# Fitting a minibinder to a LytTR-type domain

A leucine on a short loop between two strands marks one edge of this site, which continues across a sheet bearing tyrosine, phenylalanine, proline and arginine side chains. The target is an HTH LytTR-type domain-containing protein from Paraphotobacterium marinum, and the binder has 79 residues. Every structure and binding effect described here is computed, not measured.

Target sequence: MEVTGDKSKSNKQNEKYFSVNALNQNIVVKENEIMRVESSGNYVHLHTTEHFFPMRQTLTTLLKELSGNFIQIKRGVVVNLKYVLDLNNNEMVLINEDRYTVSEKYIDELNLAWKNYA

Starting binder: HSERLRELAREFARRLKEELGLEASEELLDGGDVDLSVALERGALVYVIDQDDNIEQAPAPPDEAREVAARVEEILRRQ

Predicted starting complex, target first:
Amino acid sequence: MEVTGDKSKSNKQNEKYFSVNALNQNIVVKENEIMRVESSGNYVHLHTTEHFFPMRQTLTTLLKELSGNFIQIKRGVVVNLKYVLDLNNNEMVLINEDRYTVSEKYIDELNLAWKNYA
Amino acid sequence: HSERLRELAREFARRLKEELGLEASEELLDGGDVDLSVALERGALVYVIDQDDNIEQAPAPPDEAREVAARVEEILRRQ
């Protein structure tokens, strides 16, 4: 439970949000809708199953804000375990059928997290 | 006060609208750089233009946007 709120009146599924500023608009992205995050420089893309949103933030800082379901699988790539379909050896398959080769540096921690998640 | 970079970004936005039909807008960042946000059907691309007119795409486009992002980049990097 990240931020405690007096949410006794609300049946909201996820209270954690990220605001992204694009096209002179603030767009709100729910954490539980983020499938993966990819980074380059001072920006990340938050990928949902249907959309992608740029956010001015580093991956290192964002990872500190993300819940424990998010885990790094390679340089510049973090996934939400909620959206992982299968992990076999070092190949990860997401529910949208995207495939990733998990870097050696991250594979042991990922396997442990996946075992505990499933 | 980086009016020159904002005007450059506005020219890029005009070119993108004329050649690709894409809407774009600019934002002045702290430090004087400008970002250019380009609207796509399922998301947005961001390019950062620094004071030396270098253009960095941030972040890399997802696969479904790669072709249109390449066309955008070609327009932005045209001499």

In the starting model, three binder strands cover the target's Leu23, Tyr43, Pro54 and Arg56, while binder loops reach its His45, His47 and Phe52. Each variant is built on the incumbent, the best design so far, and compared with it.

## S25A + A44Y

Binder Ser25 only grazes the target's Leu23 and Asn24, while Ala44, on the third strand, rests on target Pro54. The variant's predicted grip is tighter than before, and it becomes the incumbent.

Ala25 packs against Leu23, and Tyr44 spans the target's Ala22, Leu23, Ile27, Phe53 and Pro54. An aromatic ring plausibly suits this nonpolar patch, though either substitution could be responsible.

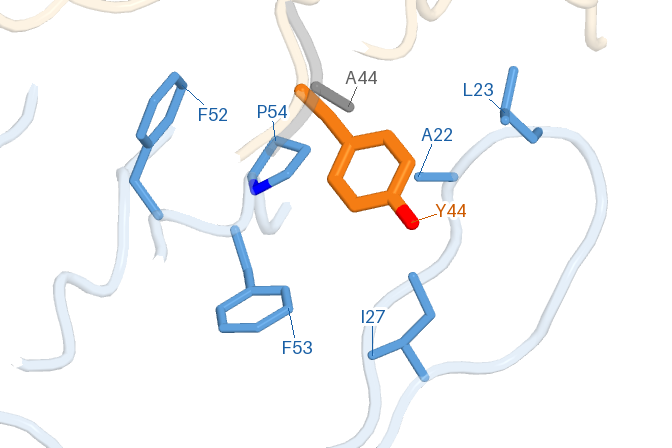
A44Y beside target Leu23, Ile27, Phe53 and Pro54, with the old side chain gray, the new one orange and target residues blue. Dashes in these pictures mark polar contacts in a single prediction; the text goes by what most predictions agree on, which may be fewer bonds.

## L29Y + D35N

Binder Leu29 lies against target Arg56; Asp35 forms a salt bridge with that arginine and a hydrogen bond to target Tyr43. When you put L29Y + D35N into the binder, predicted affinity holds, and the incumbent stays.

Tyr29 still packs on Arg56, but neutral Asn35 loses both polar interactions. Either they are worth little or the tyrosine compensates.

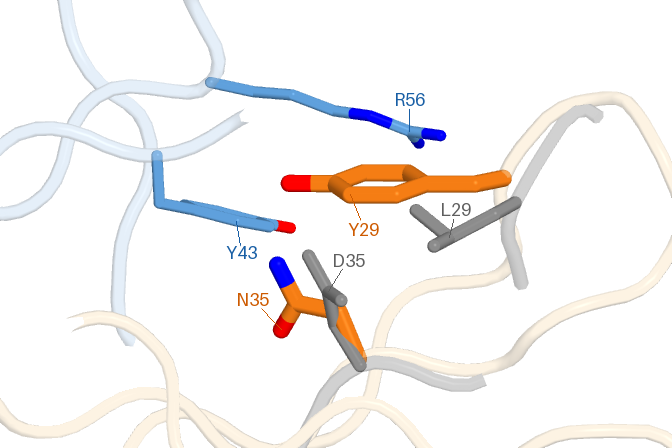
L29Y + D35N with target Tyr43 and Arg56.

## A39D

Ala39, on the binder's second strand, sits against target Leu23. As a result of A39D, a great deal of predicted affinity is lost, and the substitution is discarded.

The binder can no longer be placed with confidence. A carboxylate pressed against leucine would probably shed water without finding a polar partner.

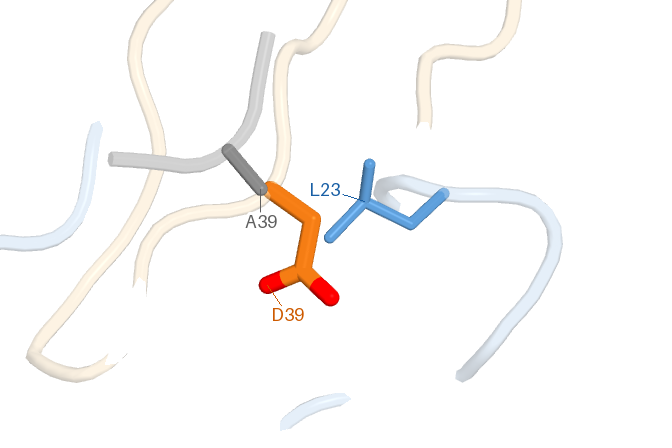
A39D beside target Leu23.

## P59Y

Binder Pro59 nestles in a loop against the target's Glu38, Ser39, Tyr43, Val44 and His45. For the P59Y variant, modelled binding deteriorates sharply, so proline stays.

No reliable complex emerges. Tyrosine may be too large for this close fit, and it also removes proline's restraint on the loop.

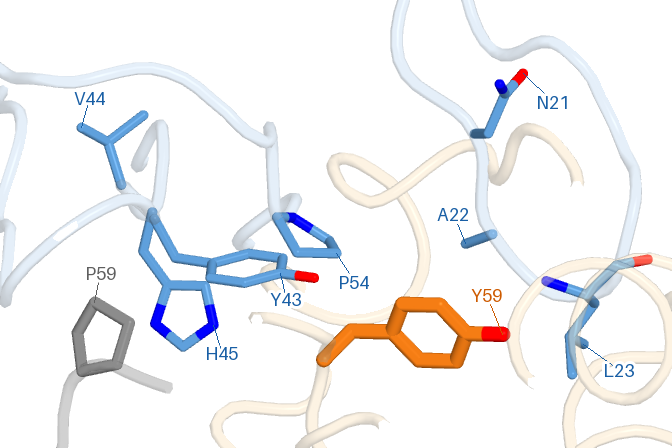
P59Y laid onto the earlier design's pose, near target Tyr43, Val44 and His45.

## A39S + V48P

Binder Ala39 contacts target Leu23, and Val48, on the third strand, contacts target Tyr43. Together, the substitutions greatly increase predicted affinity, and both are carried forward.

Ser39, small and uncharged, keeps the Leu23 contact, while Pro48 merely brushes Tyr43 and Arg56. Elsewhere, binder Glu27 reaches target Asn21, Pro62 meets target His45, and the Ala60 backbone hydrogen-bonds to target Ser40. These scattered gains suggest that the binder settles differently, but the pair does not reveal which substitution causes it.

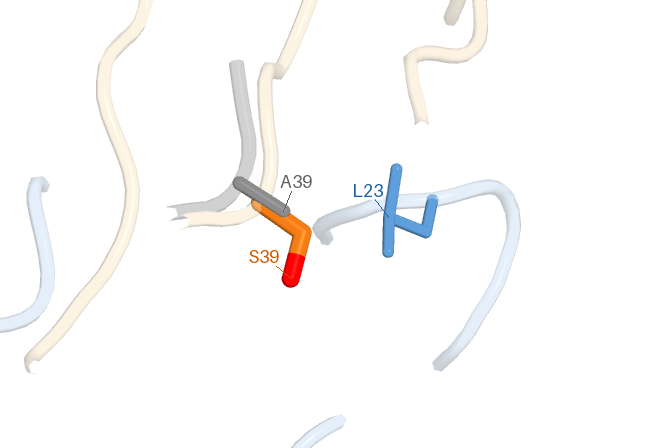
A39S next to target Leu23.

## A24V + R42Y

Binder Ala24 hardly reaches target Leu23, and Arg42 pairs backbone to backbone with target Phe52. The variant brings no predicted gain or loss and is set aside.

Val24 remains peripheral. Tyr42 keeps the backbone hydrogen bond, which needs no particular side chain, and adds packing on Phe52 without evident net benefit.

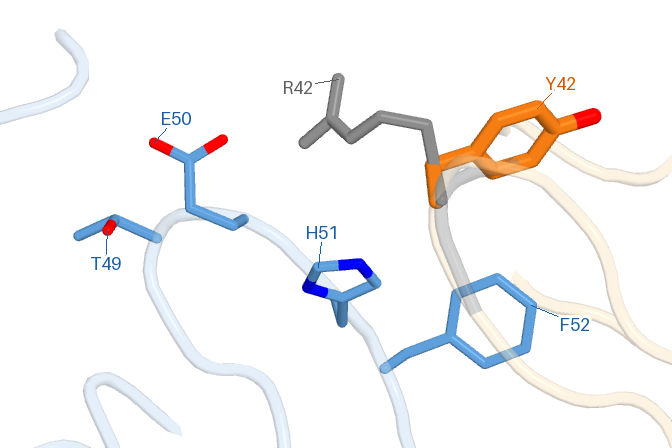
R42Y alongside target Thr49, Glu50, His51 and Phe52.

## D53G

Asp53 lies in a binder loop and has no persistent contact with the target. The D53G variant's computed grip is tighter, making it the new incumbent.

Gly53 makes no steady contact either, so any explanation is indirect; glycine may let the loop turn more comfortably. Binder Tyr44 gains a hydrogen bond to the target's Pro54 backbone, Ala25 packs on target Asn24, and Pro48 settles on target Tyr43. Binder Asp35 gives up its bond to Tyr43, and Leu29 leaves target Arg56.

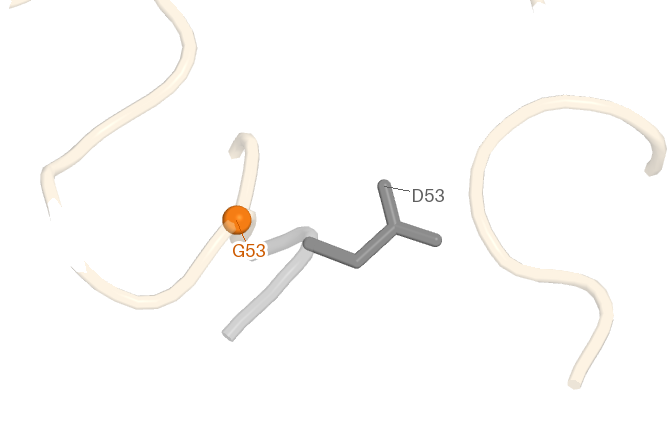
D53G, with no target residue close enough to be drawn.

## A65I

Ala65, in a binder loop, touches target Phe52. When you put A65I into the binder, predicted affinity falls steeply, and alanine is retained.

Ile65 still meets Phe52, but neighboring binder Glu64 no longer does. A hydrophobic partner does not guarantee room: the branched side chain may push this loop out of position.

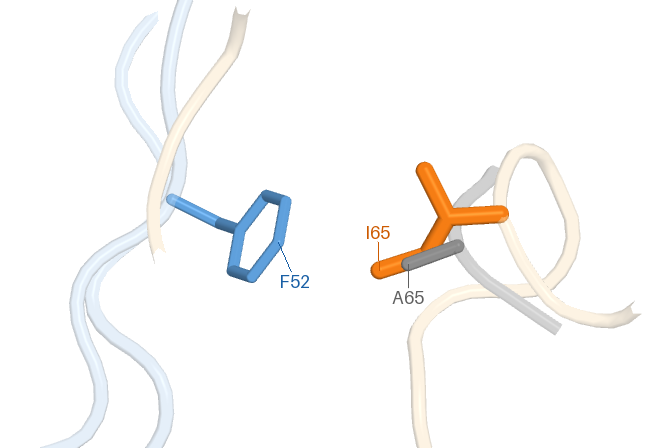
A65I against target Phe52.

## Y44F + Q57H

Binder Tyr44 fills the nonpolar patch and bonds to the target's Pro54 backbone, whereas Gln57 skims target Asn42 and Tyr43. With Y44F + Q57H, much of the expected affinity is lost, and neither is adopted.

The model finds no convincing arrangement. Losing the tyrosine hydroxyl is a tempting explanation, but His57 could equally be the cause.

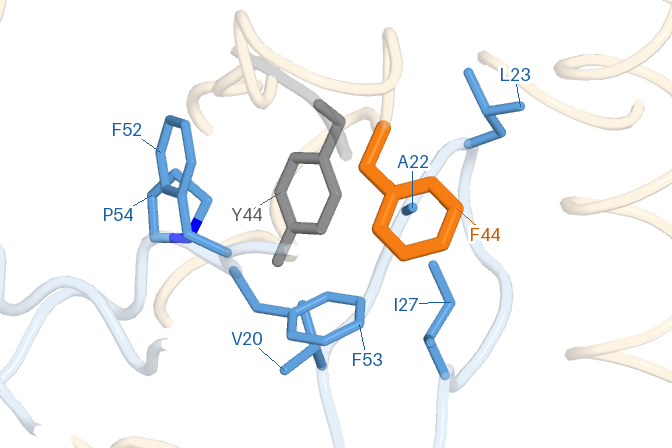
Y44F among target Ala22, Leu23, Ile27, Phe53 and Pro54.

## G43F

Gly43, on the binder's third strand, makes only glancing contact with target His51 and Phe52. For the G43F variant, predicted binding deteriorates severely, and glycine stays.

The binder's position becomes uncertain. This glycine adjoins the backbone pairing with Phe52, where a ring may clash or force an unsuitable backbone conformation.

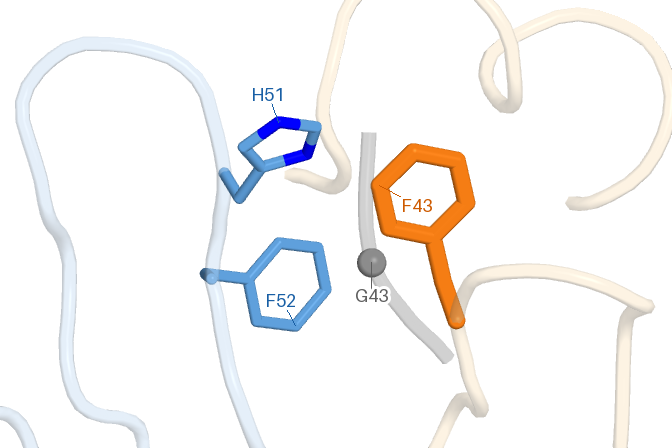
G43F near target His51 and Phe52.

## P48V

Binder Pro48 packs on target Tyr43, and this substitution restores the starting valine. The change greatly decreases modelled affinity, so proline remains.

Val48 also packs on Tyr43, but binder Ala25 loses target Asn24, Ser37 loses target Leu23, and Tyr44 loses its bond to the Pro54 backbone. Proline therefore matters in this background, probably by shaping the strand and thus the wider interface.

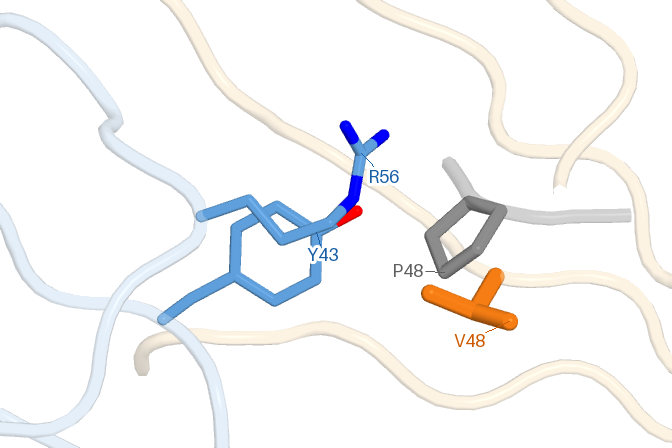
P48V with target Tyr43 and Arg56.

## P48G + A60H

Binder Pro48 rests on target Tyr43, and the Ala60 backbone bonds to target Ser40. This variant is a drop, predicted to bind far worse.

Gly48 scarcely reaches Tyr43, and His60 loses the Ser40 bond, only grazing target Glu38 and His45. The three contacts lost with P48V disappear again, consistent with a need for proline's rigidity, although histidine may add its own penalty.

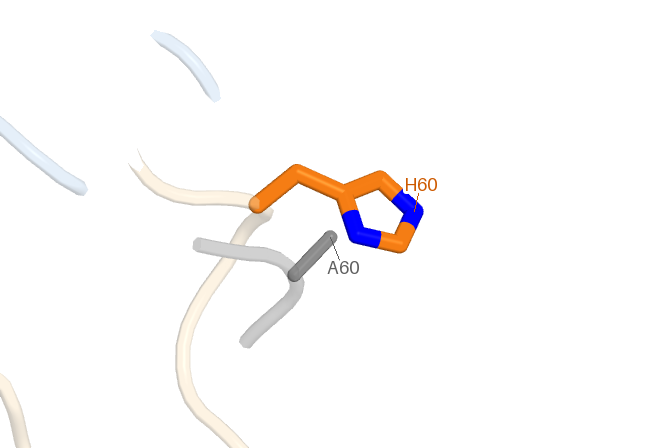
A60H, with the old binder laid onto the new pose and no target residue near enough to draw.

## Y44I + P48L

Here the substitutions replace binder Tyr44, in the nonpolar patch, and Pro48, against target Tyr43. The predicted grip is looser than before, and the incumbent stands.

Ile44 keeps the target's Ala22, Leu23 and Pro54 but falls short of Ile27 and Phe53 and loses the hydrogen bond to Pro54. Leu48 has little contact with Tyr43, and binder Ala60 releases target Ser40. The pair alone cannot apportion the loss.

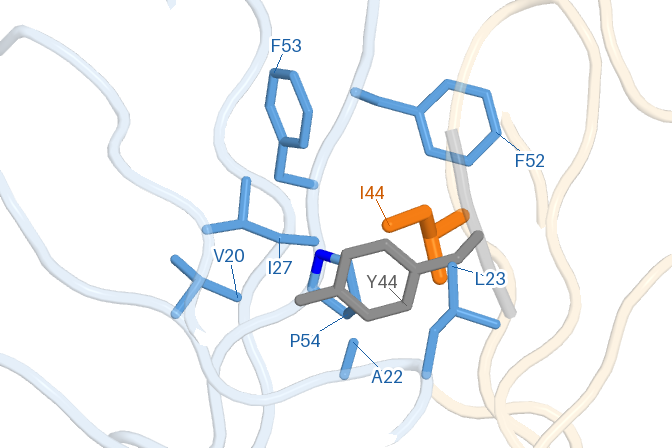
Y44I among target Ala22, Leu23, Ile27, Phe53 and Pro54.

## S37L + G43V

Binder Ser37 lies against target Ala22 and Leu23 and bonds to the Leu23 backbone; Gly43 sits lightly by target His51 and Phe52. When you put both substitutions in, computed affinity falls dramatically, and they are rejected.

No dependable binding geometry remains. Leucine cannot supply serine's side-chain hydrogen bond, and valine adds bulk where phenylalanine was poorly tolerated. Either might suffice.

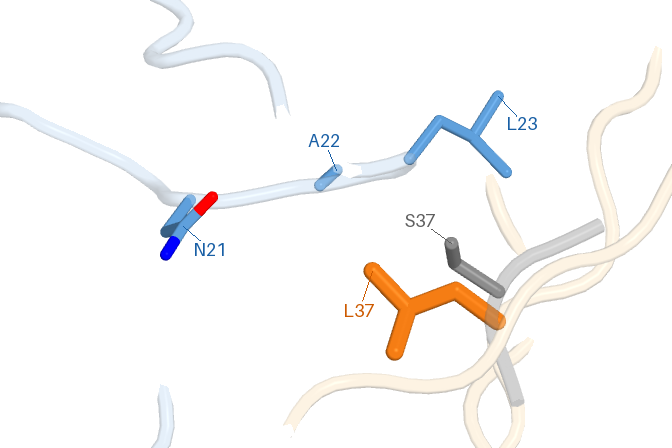
S37L beside target Asn21, Ala22 and Leu23.

## P48L

Binder Pro48, the partner of target Tyr43, now becomes leucine on its own. As a result, predicted affinity drops a long way, and proline is kept.

Leu48 barely meets Tyr43, and the same three contacts vanish as with valine, again implicating backbone shape. This loss exceeds that of Y44I + P48L, so Ile44 may partly compensate in a leucine background, and that pair is no proof that tyrosine is essential.

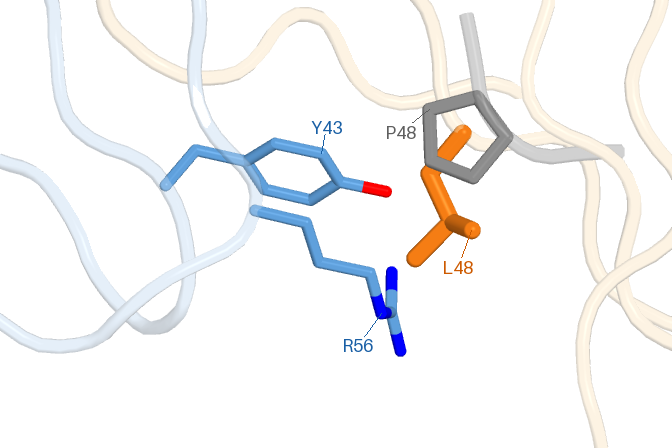
P48L with target Tyr43 and Arg56.

## A25V

Ala25, on the binder's first strand, contacts target Leu23 and Asn24. For the A25V variant, modelled binding persists essentially unchanged, and the incumbent stays.

Val25 keeps both partners, while binder Ser37 loses its Ala22 contact and its bond to the Leu23 backbone. The extra nonpolar surface may simply offset those losses.

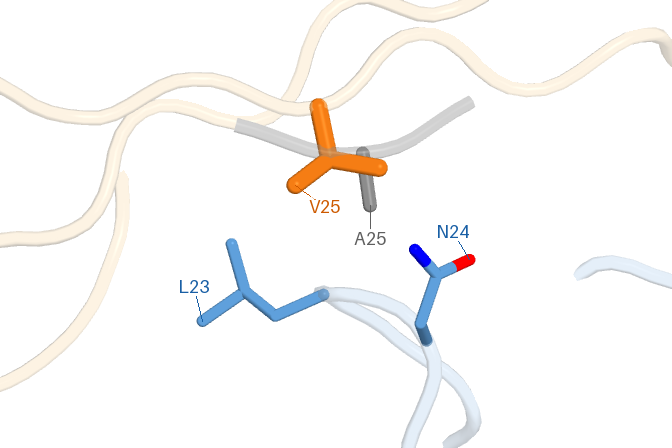
A25V against target Leu23 and Asn24.

## A60E

Binder Ala60 hydrogen-bonds through its backbone to target Ser40. The A60E change does not appreciably alter predicted affinity and is not carried forward.

Glu60 makes the same bond. Its side chain finds no partner, which probably explains the indifference.

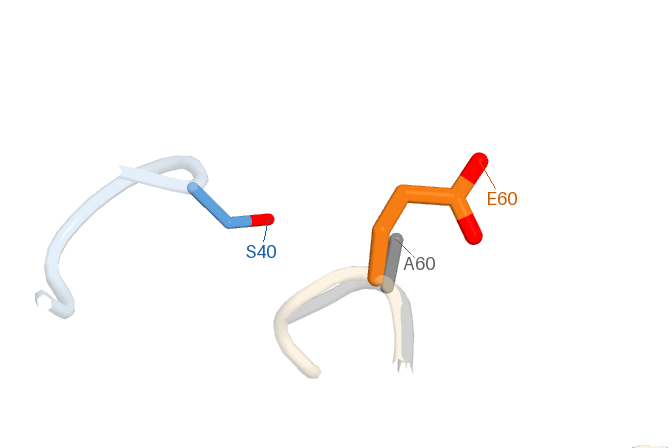
A60E near target Ser40.

## E26S

Glu26, on the binder's first strand, just brushes target Asn24. The E26S variant is a keeper, expected to bind better, and becomes the incumbent.

Ser26 is equally marginal, and the contacts do not explain the gain. Removing a charge between binder Ala25 and Glu27 might help, but that is conjecture.

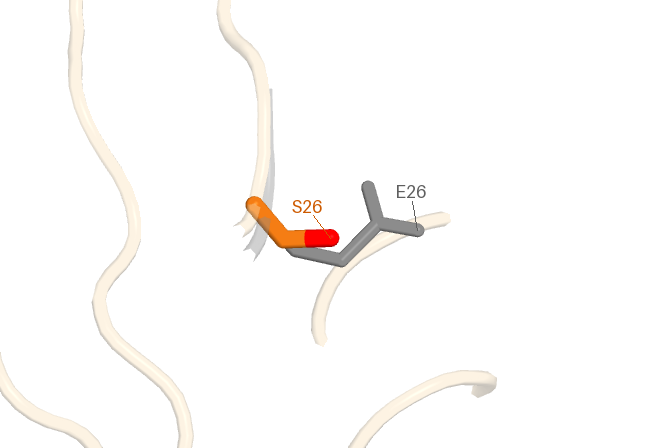
E26S, with no target residue within drawing range.

## E27L + P62Q

Binder Glu27 packs on target Asn21 and Ala22 and bonds to the Asn24 backbone; Pro62 lies against target His45 and Phe52. The variant's predicted grip is far looser, and both original residues stay.

Leu27 shifts to target Leu23 and Asn24, without that hydrogen bond. Gln62 leaves both rings and only skims target Arg36 and Glu38. Two separate attachments are disturbed, and either could account for the loss.

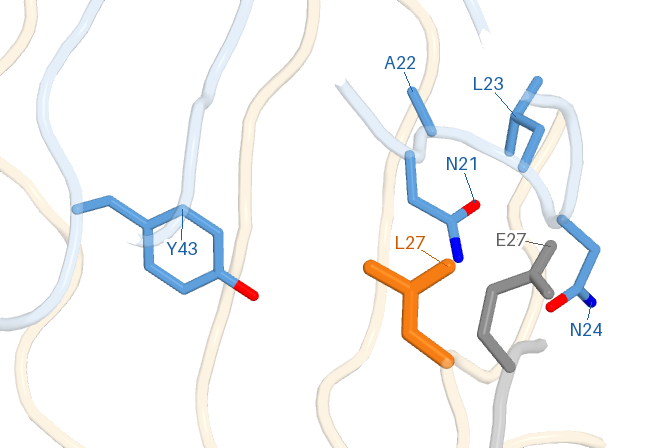
E27L near target Asn21, Ala22, Leu23 and Asn24.

## What this target wants

The best design carries S25A, E26S, A39S, A44Y, V48P and D53G. Its modelled interface is confident, and it is predicted to bind far better than the start.

Final binder: HSERLRELAREFARRLKEELGLEAASELLDGGDVDLSVSLERGYLVYPIDQDGNIEQAPAPPDEAREVAARVEEILRRQ

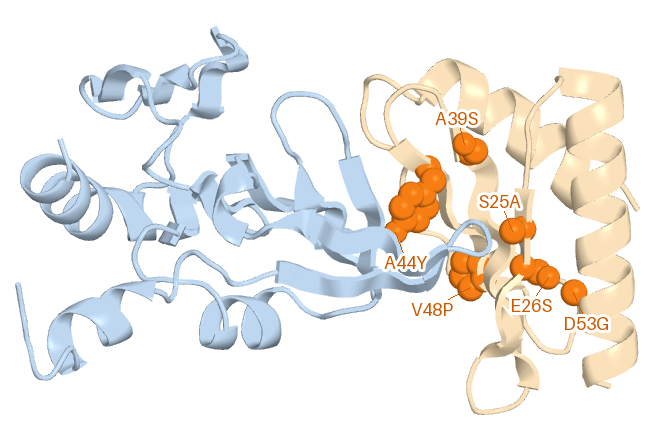
The final complex, with the target pale blue, the binder pale orange and side chains that differ from the start as orange spheres.

The predictions favor small, uncharged binder residues around target Leu23: alanine or valine at 25 and serine at 37 and 39. Beside them, binder Tyr44 spans the patch from Leu23 to Phe53 and Pro54, and Glu27 bonds to the target's loop backbone, although neither is tested alone.

Across the sheet, they favor compact, rigid binder residues: Pro48 on target Tyr43, Pro59 on Tyr43 and His45 and, less certainly, Pro62 on His45 and Phe52. Near Phe52, the binder does best with Gly43 and Ala65. Binder positions 42 and 60 bond through their backbones and appear more tolerant, while Ser26 and Gly53 help without clear direct contacts.

The predictions argue against aspartate at binder position 39, added bulk at 43, 59 or 65, and replacing Pro48. The hydrogen bond from binder Asp35 to target Tyr43 seems a poor thing to chase, since it returns in several variants predicted to bind worse.